The target was a TetR/AcrR family transcriptional regulator from Mucilaginibacter.

Target sequence: MSKAEEKKQHIIERAAILFNEKGIAGTSVDEIIAAANTSKGCFYGHFESKEEIAQDAVDLLFKKLTDRRTITFNKHTTAIAKLGAFMDNNKNPLASYIDGGCPIVNFSTEADDTNPVIKKKVKTMVDTTISLFTNIIQDGIDSGELSDTIIPNEFATRMLVSIEGANAICRVLNSTKPMLMTINSLKAELASYAKVTQNL

Starting minibinder sequence: SYEDYDPGNENSAITAVQMAQLPFVFSPEPDASEFVAFIRRVLAGTDSLRVKEAAAKALYDYLDLREPSPEVEAALLEVLEDIERS

In silico complex, binder last:
């Protein structure tokens, strides 16, 4: 990357942290400039507006989430192992992978009525994530790992909703217990669909 | 890697499209040609309507979220026409 591209990327990275912590509406261009140790001239040389950089910042945060998920899934072969590892990645919302909490939750609630551009990004992230989990469960059915009594899209949807809800609630309560309870319950339910008892 | 899928398995191919889609949509510098090439390779290995529908959604989401791309538009049109013939 050129020095100009490195500076642009650095400004986006600093803005993404602020946006995830304070919201897009709650963050000023001056705060971004200060956090990035740059100038108004440099900022406006790369971006026309806060709304422009907000799109790039949300893309960066969602890319971080998808890259981590891809690494996690590639370490495992079965549906139970893949989804279990995904759930374990979420077990400590108080020391979250991304500072400020889960970007899916944060930008869902900020954008859903007020920011149609960001809402579209969140919708694509959510829809594709549910579909991916659904297909992982279907692969488990097709391979003989899981009973066909599981309804893949229903379990996948409830798992995501429960984990994202627990992400937000744990941070408000300053406690990991709601997330640990949620994960343990989801894991027990998923395991109850196993057609071959997991060996001890 | 999203390229490590079973081309003869419908759900594996759908999962590969879904895993690949998000890195291109959220990349700071997306490679539309690489994305289209991957989608075409997946479709060459299957006649599945479900895989074609997943591919069409992935191409549409790219166009909805990124700058216009004639190459992605052409690929989407090809898939939609192929779905109609199915």
């Amino acid at each position: 990357m050129s020095k100009a591209e490195e500076k642009k990327q650095h400004i986006i990275e600093r803005a993404a942290i602020l946006f995830n912590e304070k919201g897009i509406a709650g963050t000023s261009v001056d705060e971004i400039i200060a956090a990035a140790n740059t100038s108004k001239g440099c900022f406006y040389g790369h971006f026309e507006s806060k709304e422009e950089i907000a799109q790039d910042a949300v893309d960066l945060l969602f890319k971080k989430l998808t890259d981590r998920r891809t690494i996690t899934f590639n370490k495992h072969t079965t549906a139970i192992a893949k989804l279990g590892a995904f759930m374990d990645n979420n077990k400590n919302p108080l020391a979250s992978y991304i500072d400020g909490g889960c970007p899916i939750v944060n930008f869902s609630t900020e954008a859903d009525d007020t920011n149609p551009v960001i809402k579209k990004k969140v919708k694509t992230m959510v829809d594709t994530t549910i579909s991916l989990f659904t297909n992982i469960i279907q692969d488990g059915i097709d391979s003989g790992e899981l009973s066909d009594t599981i309804i893949p899209n229903e379990f996948a949807t409830r798992m995501l909703v429960s984990i994202e809800g627990a992400n937000a609630i744990c941070r408000v309560l300053n406690s990991t217990k709601p997330m640990l309870m949620t994960i343990n319950s989801l894991k027990a339910e998923l395991a109850s669909y196993a057609k071959v008892t997991q060996n001890l | 890697s999203y390229e490590d899928y079973d081309p003869g398995n419908e759900n594996s191919a759908i999962t590969a499209v879904q895993m690949a889609q998000l890195p291109f949509v959220f990349s700071p510098e997306p490679d539309a040609s690489e994305f289209v090439a991957f989608i075409r390779r997946v479709l060459a290995g299957t006649d599945s309507l479900r895989v074609k529908e997943a591919a069409a959604k992935a191409l549409y989401d790219y166009l909805d979220l990124r700058e216009p791309s004639p190459e992605v538009e052409a690929a989407l049109l090809e898939v939609l026409e192929d779905i109609e013939r199915s």

All structures and binding effects described here were computed predictions, not measurements.

The first variant, K57F/L65G, made the modelled interaction far weaker than that of the starting design. In the binder's third helix, K57 had only grazed target D127 and T128, while L65 had rested against target K120, K121 and T124. The variant could not be placed reliably on the target. Glycine removes the leucine side chain and tends to destabilize helices, a plausible cause, although its effect was not separated from that of K57F.

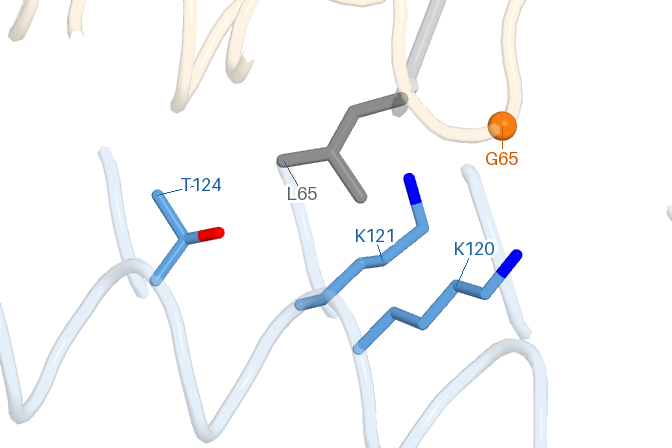
L65G overlaid on the earlier design's pose, with the old side chain in gray, the new residue in orange and target K120, K121 and T124 in blue. Only one of the repeated predictions is pictured each time, with dashes for its possible hydrogen bonds; only those that persist from model to model count as bonds in the text.

S1L/R50I left the modelled interaction essentially unchanged, so the starting design remained the current lead. At the binder's N-terminus, S1 had brushed target N74, and leucine brushed both T70 and N74. In the third helix, R50 had made glancing contact with target N135, whereas isoleucine found no consistent partner. New contacts elsewhere, including binder M19 against target F73, brought no net benefit.

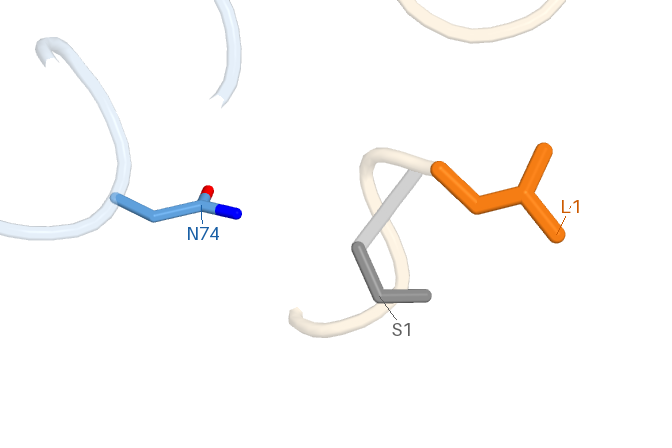
S1L beside target N74.

With Q18N alone, the modelled interaction became much weaker. Q18, in the binder's first helix, had lain against target S131 and hydrogen-bonded to N135. Asparagine keeps the amide but is one methylene shorter, so reach may have mattered in this particular sequence, but the prediction gave no dependable arrangement in which to check.

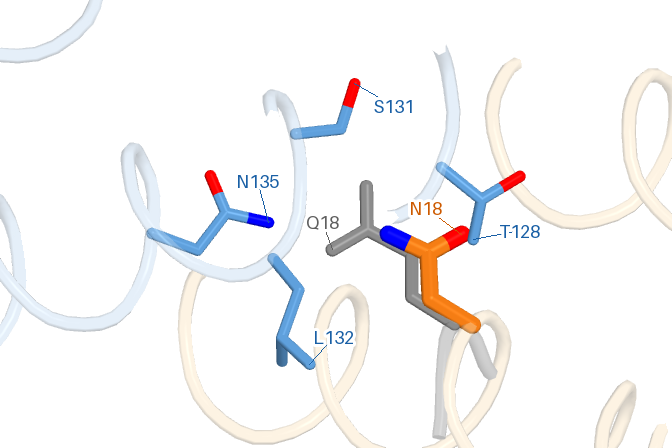
Q18N overlaid on the earlier design's pose, near target T128, S131, L132 and N135.

S1E/D64E strengthened the modelled interaction and became the current lead. Where S1 had hardly met target N74, E1 formed a backbone hydrogen bond with it. Binder E3 also engaged N74, and binder Y2 hydrogen-bonded to target K82. In the third helix, E64 kept the salt bridge that D64 had made with target K120, though not the packing. Either the better-attached N-terminus or the longer acidic side chain could have helped.

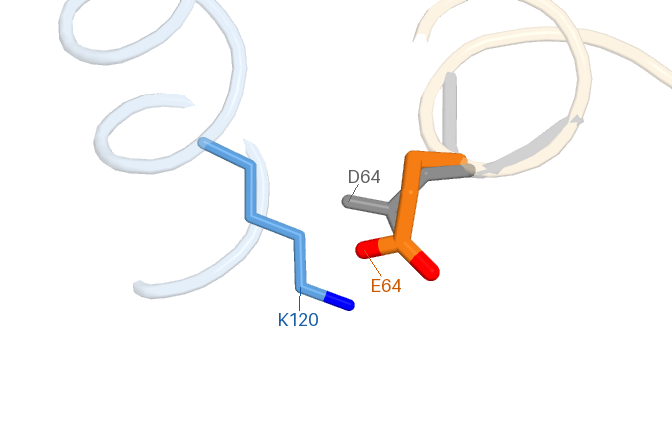
D64E next to target K120.

The modelled interaction was far weaker for L22P/R66V than for the current lead. L22, in the binder's first helix, had nestled among target T66, M125 and T128, and the loop residue R66 had formed a salt bridge with target D59. No trustworthy complex emerged for the variant. Proline disrupts helical hydrogen bonding and valine cannot pair with an acid, so either substitution could have been responsible.

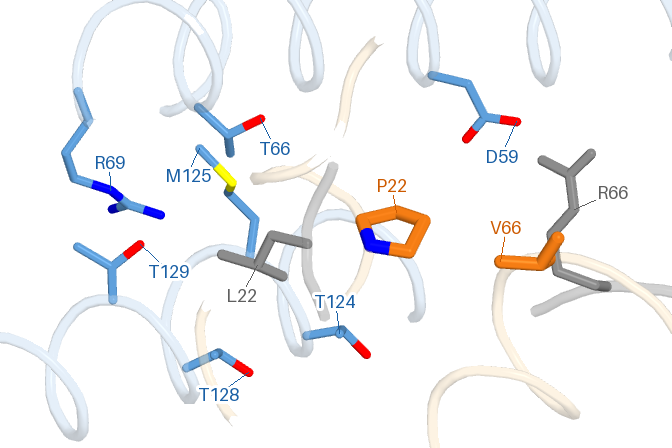
L22P/R66V overlaid on the earlier design's pose, with target residues including D59, T66, M125 and T128.

L22K/F26Y also weakened the modelled interaction sharply. Binder F26, a helical turn beyond L22, had fitted against target D59, F62, K63 and M125, sharing the methionine with the leucine. After the substitutions, the binder's position was uncertain. Lysine brought a charge and tyrosine a hydroxyl to a patch built around nonpolar side chains, and burying either may have been costly.

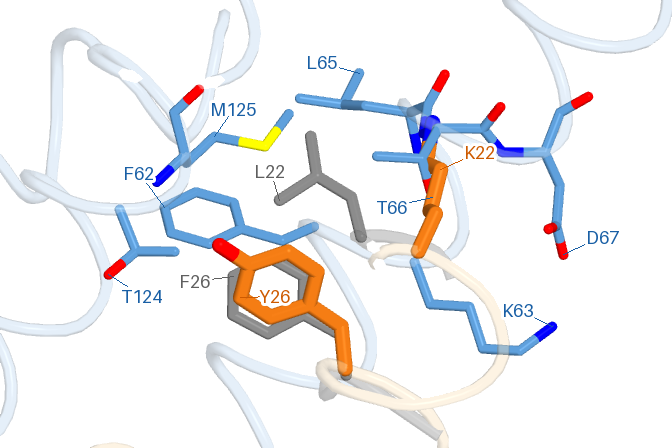
L22K/F26Y overlaid on the earlier design's pose, with target residues including F62, K63, T66 and M125.

Q18N was tried again, now on the lead carrying S1E/D64E, and the modelled interaction came out far weaker. In that lead, binder Q18 had leaned on target T128, S131 and L132. The asparagine variant had no well-defined placement, suggesting that S1E/D64E did not compensate for the shorter side chain.

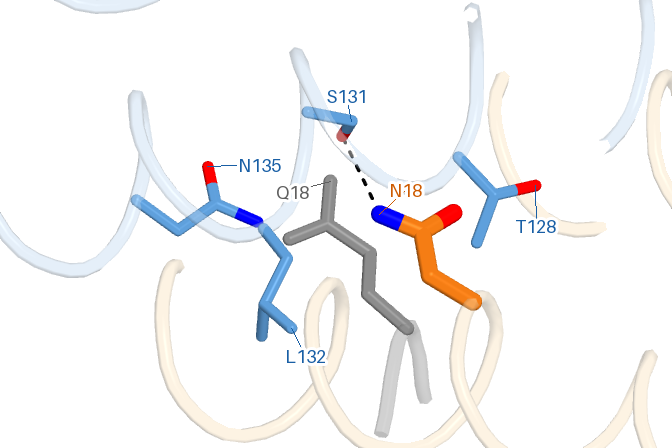
Q18N among target T128, S131, L132 and N135.

E3W/F26K produced a much weaker modelled interaction. The binder's loop residue E3 had contacted target N74, and F26 had occupied the patch around target F62 and M125, but neither replacement held a stable contact. The binder shifted, bringing its F24 against target D59, F62 and K63, and its N-terminus lost links to target N74 and K82. That another phenylalanine moved in suggested that this patch favors an aromatic ring, although the loss could not be assigned to F26K alone.

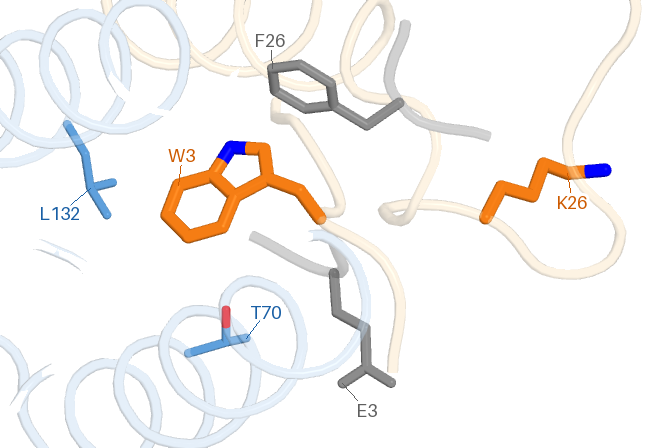
E3W/F26K with the old binder overlaid on the new pose, showing target T70 and L132.

For E3D/L22Q, the modelled interaction again weakened greatly. Binder E3 had engaged target N74 and binder L22 had met target T66, M125 and T128, while the variant's contacts were too uncertain to read. Glutamine is close to leucine in size but polar, and probably suited the methionine less well. Shortening the acid at position 3 may also have contributed.

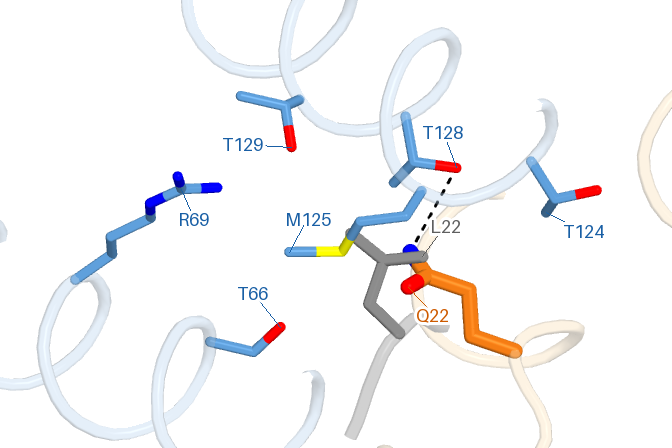
L22Q with surrounding target residues, including T66, M125 and T128.

The single substitution Q18E left the modelled interaction far weaker. Glutamate has nearly the shape of the binder glutamine that had sat against target T128, S131 and L132, yet no convincing complex was predicted. It carries a negative charge and lacks the amide's hydrogen-bond donor, so this site appeared to prefer a neutral group.

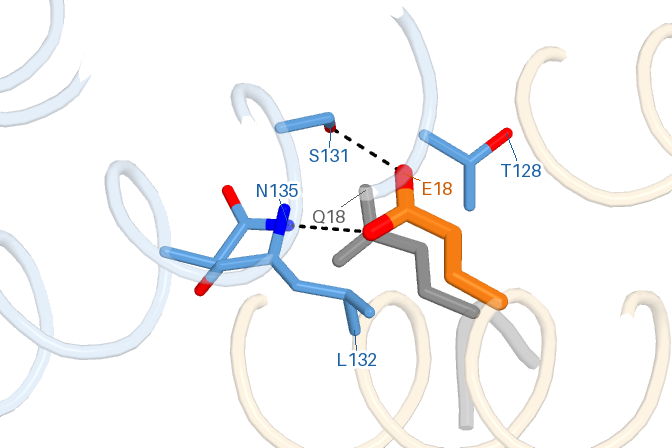
Q18E near target T128, S131, L132 and N135.

P23I gave a stronger modelled interaction and joined S1E/D64E in the current lead. P23, in the binder's first helix, had touched target T66, but isoleucine made no lasting contact. Binder Q21 gained packing against target T128, while the N-terminal hydrogen bonds to target N74 and K82 disappeared. The benefit was therefore probably indirect, perhaps because removing a proline let the helix sit better against the target.

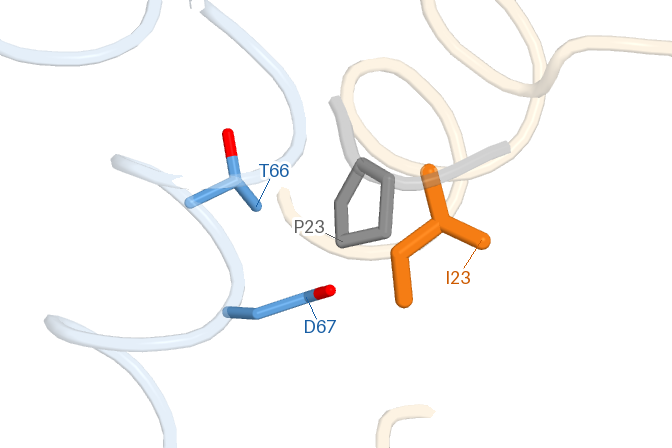
P23I beside target T66 and D67.

Against this new lead, Q21T/L22I weakened the modelled interaction. Binder Q21 had both packed against and hydrogen-bonded to target T128, and the shorter threonine did neither consistently. I22 retained leucine's contacts with target T66 and T128 but lost M125. Binder Q18 also slipped off target T128, and F26 off target K63. Both new residues branch close to the backbone, which may have limited their reach and suited the helix less well.

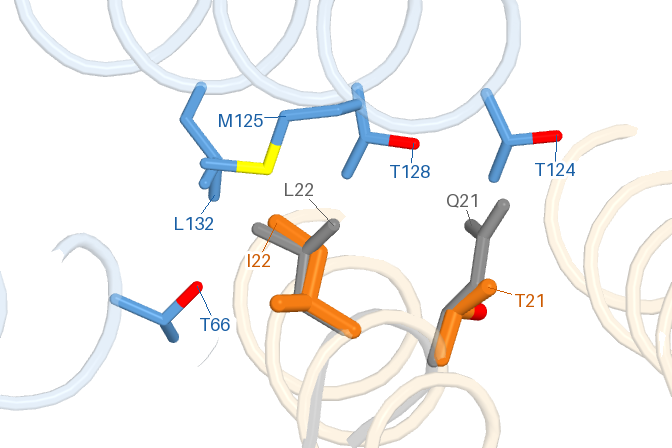
Q21T/L22I with target T66, T124, M125, T128 and L132.

A far weaker modelled interaction followed from L22W/R50S. Binder L22 had fitted between target T66, M125 and T128, whereas R50 had merely skimmed target N135, and the variant settled into no reliable position. Since an earlier variant had lost R50 with little effect, the bulk of tryptophan was the likelier cause, though serine at position 50 was not tested alone.

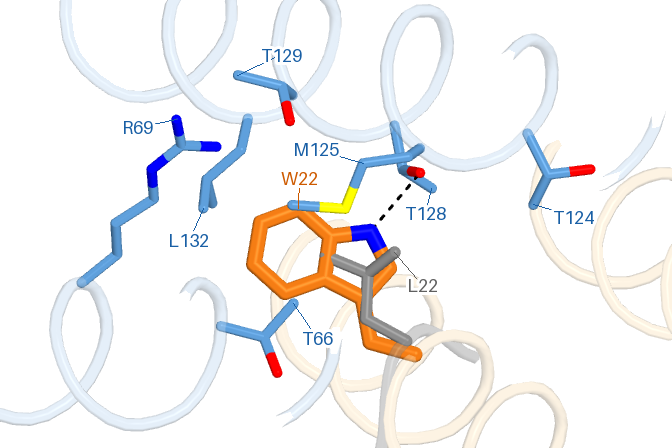
L22W amid target residues including T66, M125, T128 and L132.

F26V on its own made the modelled interaction much weaker. The binder's phenylalanine had spanned target D59, F62, K63 and M125, but valine reached only F62. Binder L22 also lost target M125, and Q18 lost target T128. Nonpolar character alone thus seemed insufficient: the large ring probably filled the patch and helped seat the rest of the helix.

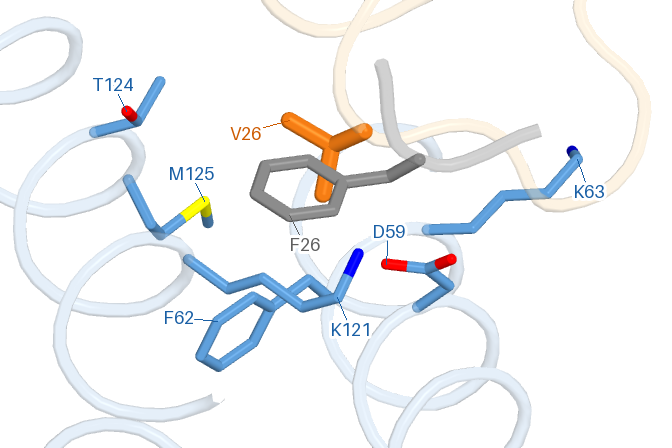
F26V facing target residues including D59, F62, K63 and M125.

With N11S/Q18N, the modelled interaction grew stronger, and both substitutions were kept. Early in the binder's first helix, N11 had contacted target Q138 and hydrogen-bonded to D142, whereas serine lay against Q138 and D139. N18 preserved glutamine's packing with target T128, S131 and L132, and exchanged the hydrogen bond to N135 for bonds to S131 and the L132 backbone. Binder T15 also gained contact with target L132, and P28 with target K63. Q18N alone had been strongly unfavorable in earlier leads, so N11S, the inherited P23I or both may have positioned the helix to suit the shorter amide.

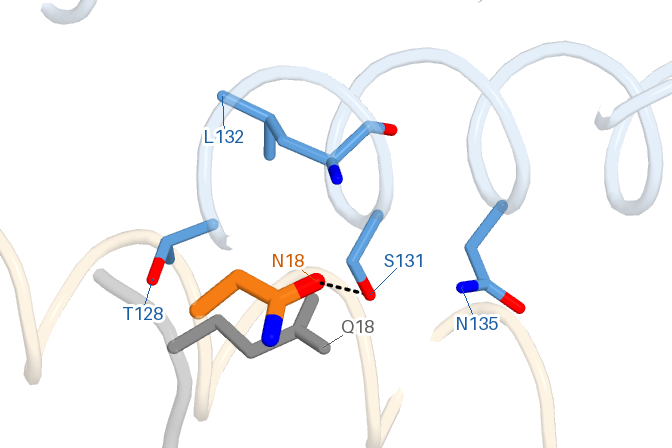
Q18N alongside target T128, S131, L132 and N135.

The best design overall carried S1E/N11S/Q18N/P23I/D64E. Its modelled interaction was far stronger than that of the starting design, and its interface was predicted with confidence.

Final sequence: EYEDYDPGNESSAITAVNMAQLIFVFSPEPDASEFVAFIRRVLAGTDSLRVKEAAAKALYDYLELREPSPEVEAALLEVLEDIERS

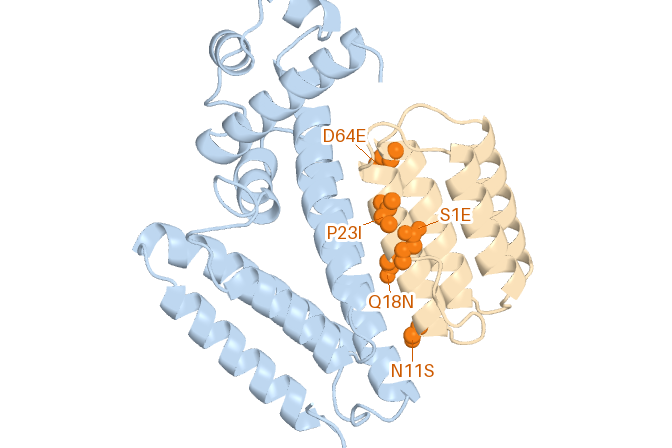
The whole final complex, with the target in pale blue, the binder in pale orange and the side chains that differ from the start as orange spheres.

Taken together, the predictions favored a binder whose first helix carried most of the interface. Its nonpolar core was a phenylalanine at position 26 against target F62 and M125 and a leucine at 22 against target T66, M125 and T128, with M19 adjoining target T70 and L132. Neutral polar residues suited the rest of that face: glutamine at 21 for target T128, an amide at 18 for target S131 and L132, and serine at 11 near target Q138 and D139. Asparagine at 18 was favored only alongside S11 and I23, and isoleucine was preferred to proline at 23 despite making no steady contact.

Beside this helix, the best design kept D61 and L65 against target T124, with salt bridges from E64 to target K120 and from R66 to target D59, while the N-terminal hydrogen bonds appeared dispensable. The clearest things to avoid, in the predictions, were a small side chain at 26 and a negative charge at 18. Evidence from paired substitutions also argued against polar, charged, oversized or beta-branched residues or proline at 22, lysine or tyrosine at 26, and glycine at 65.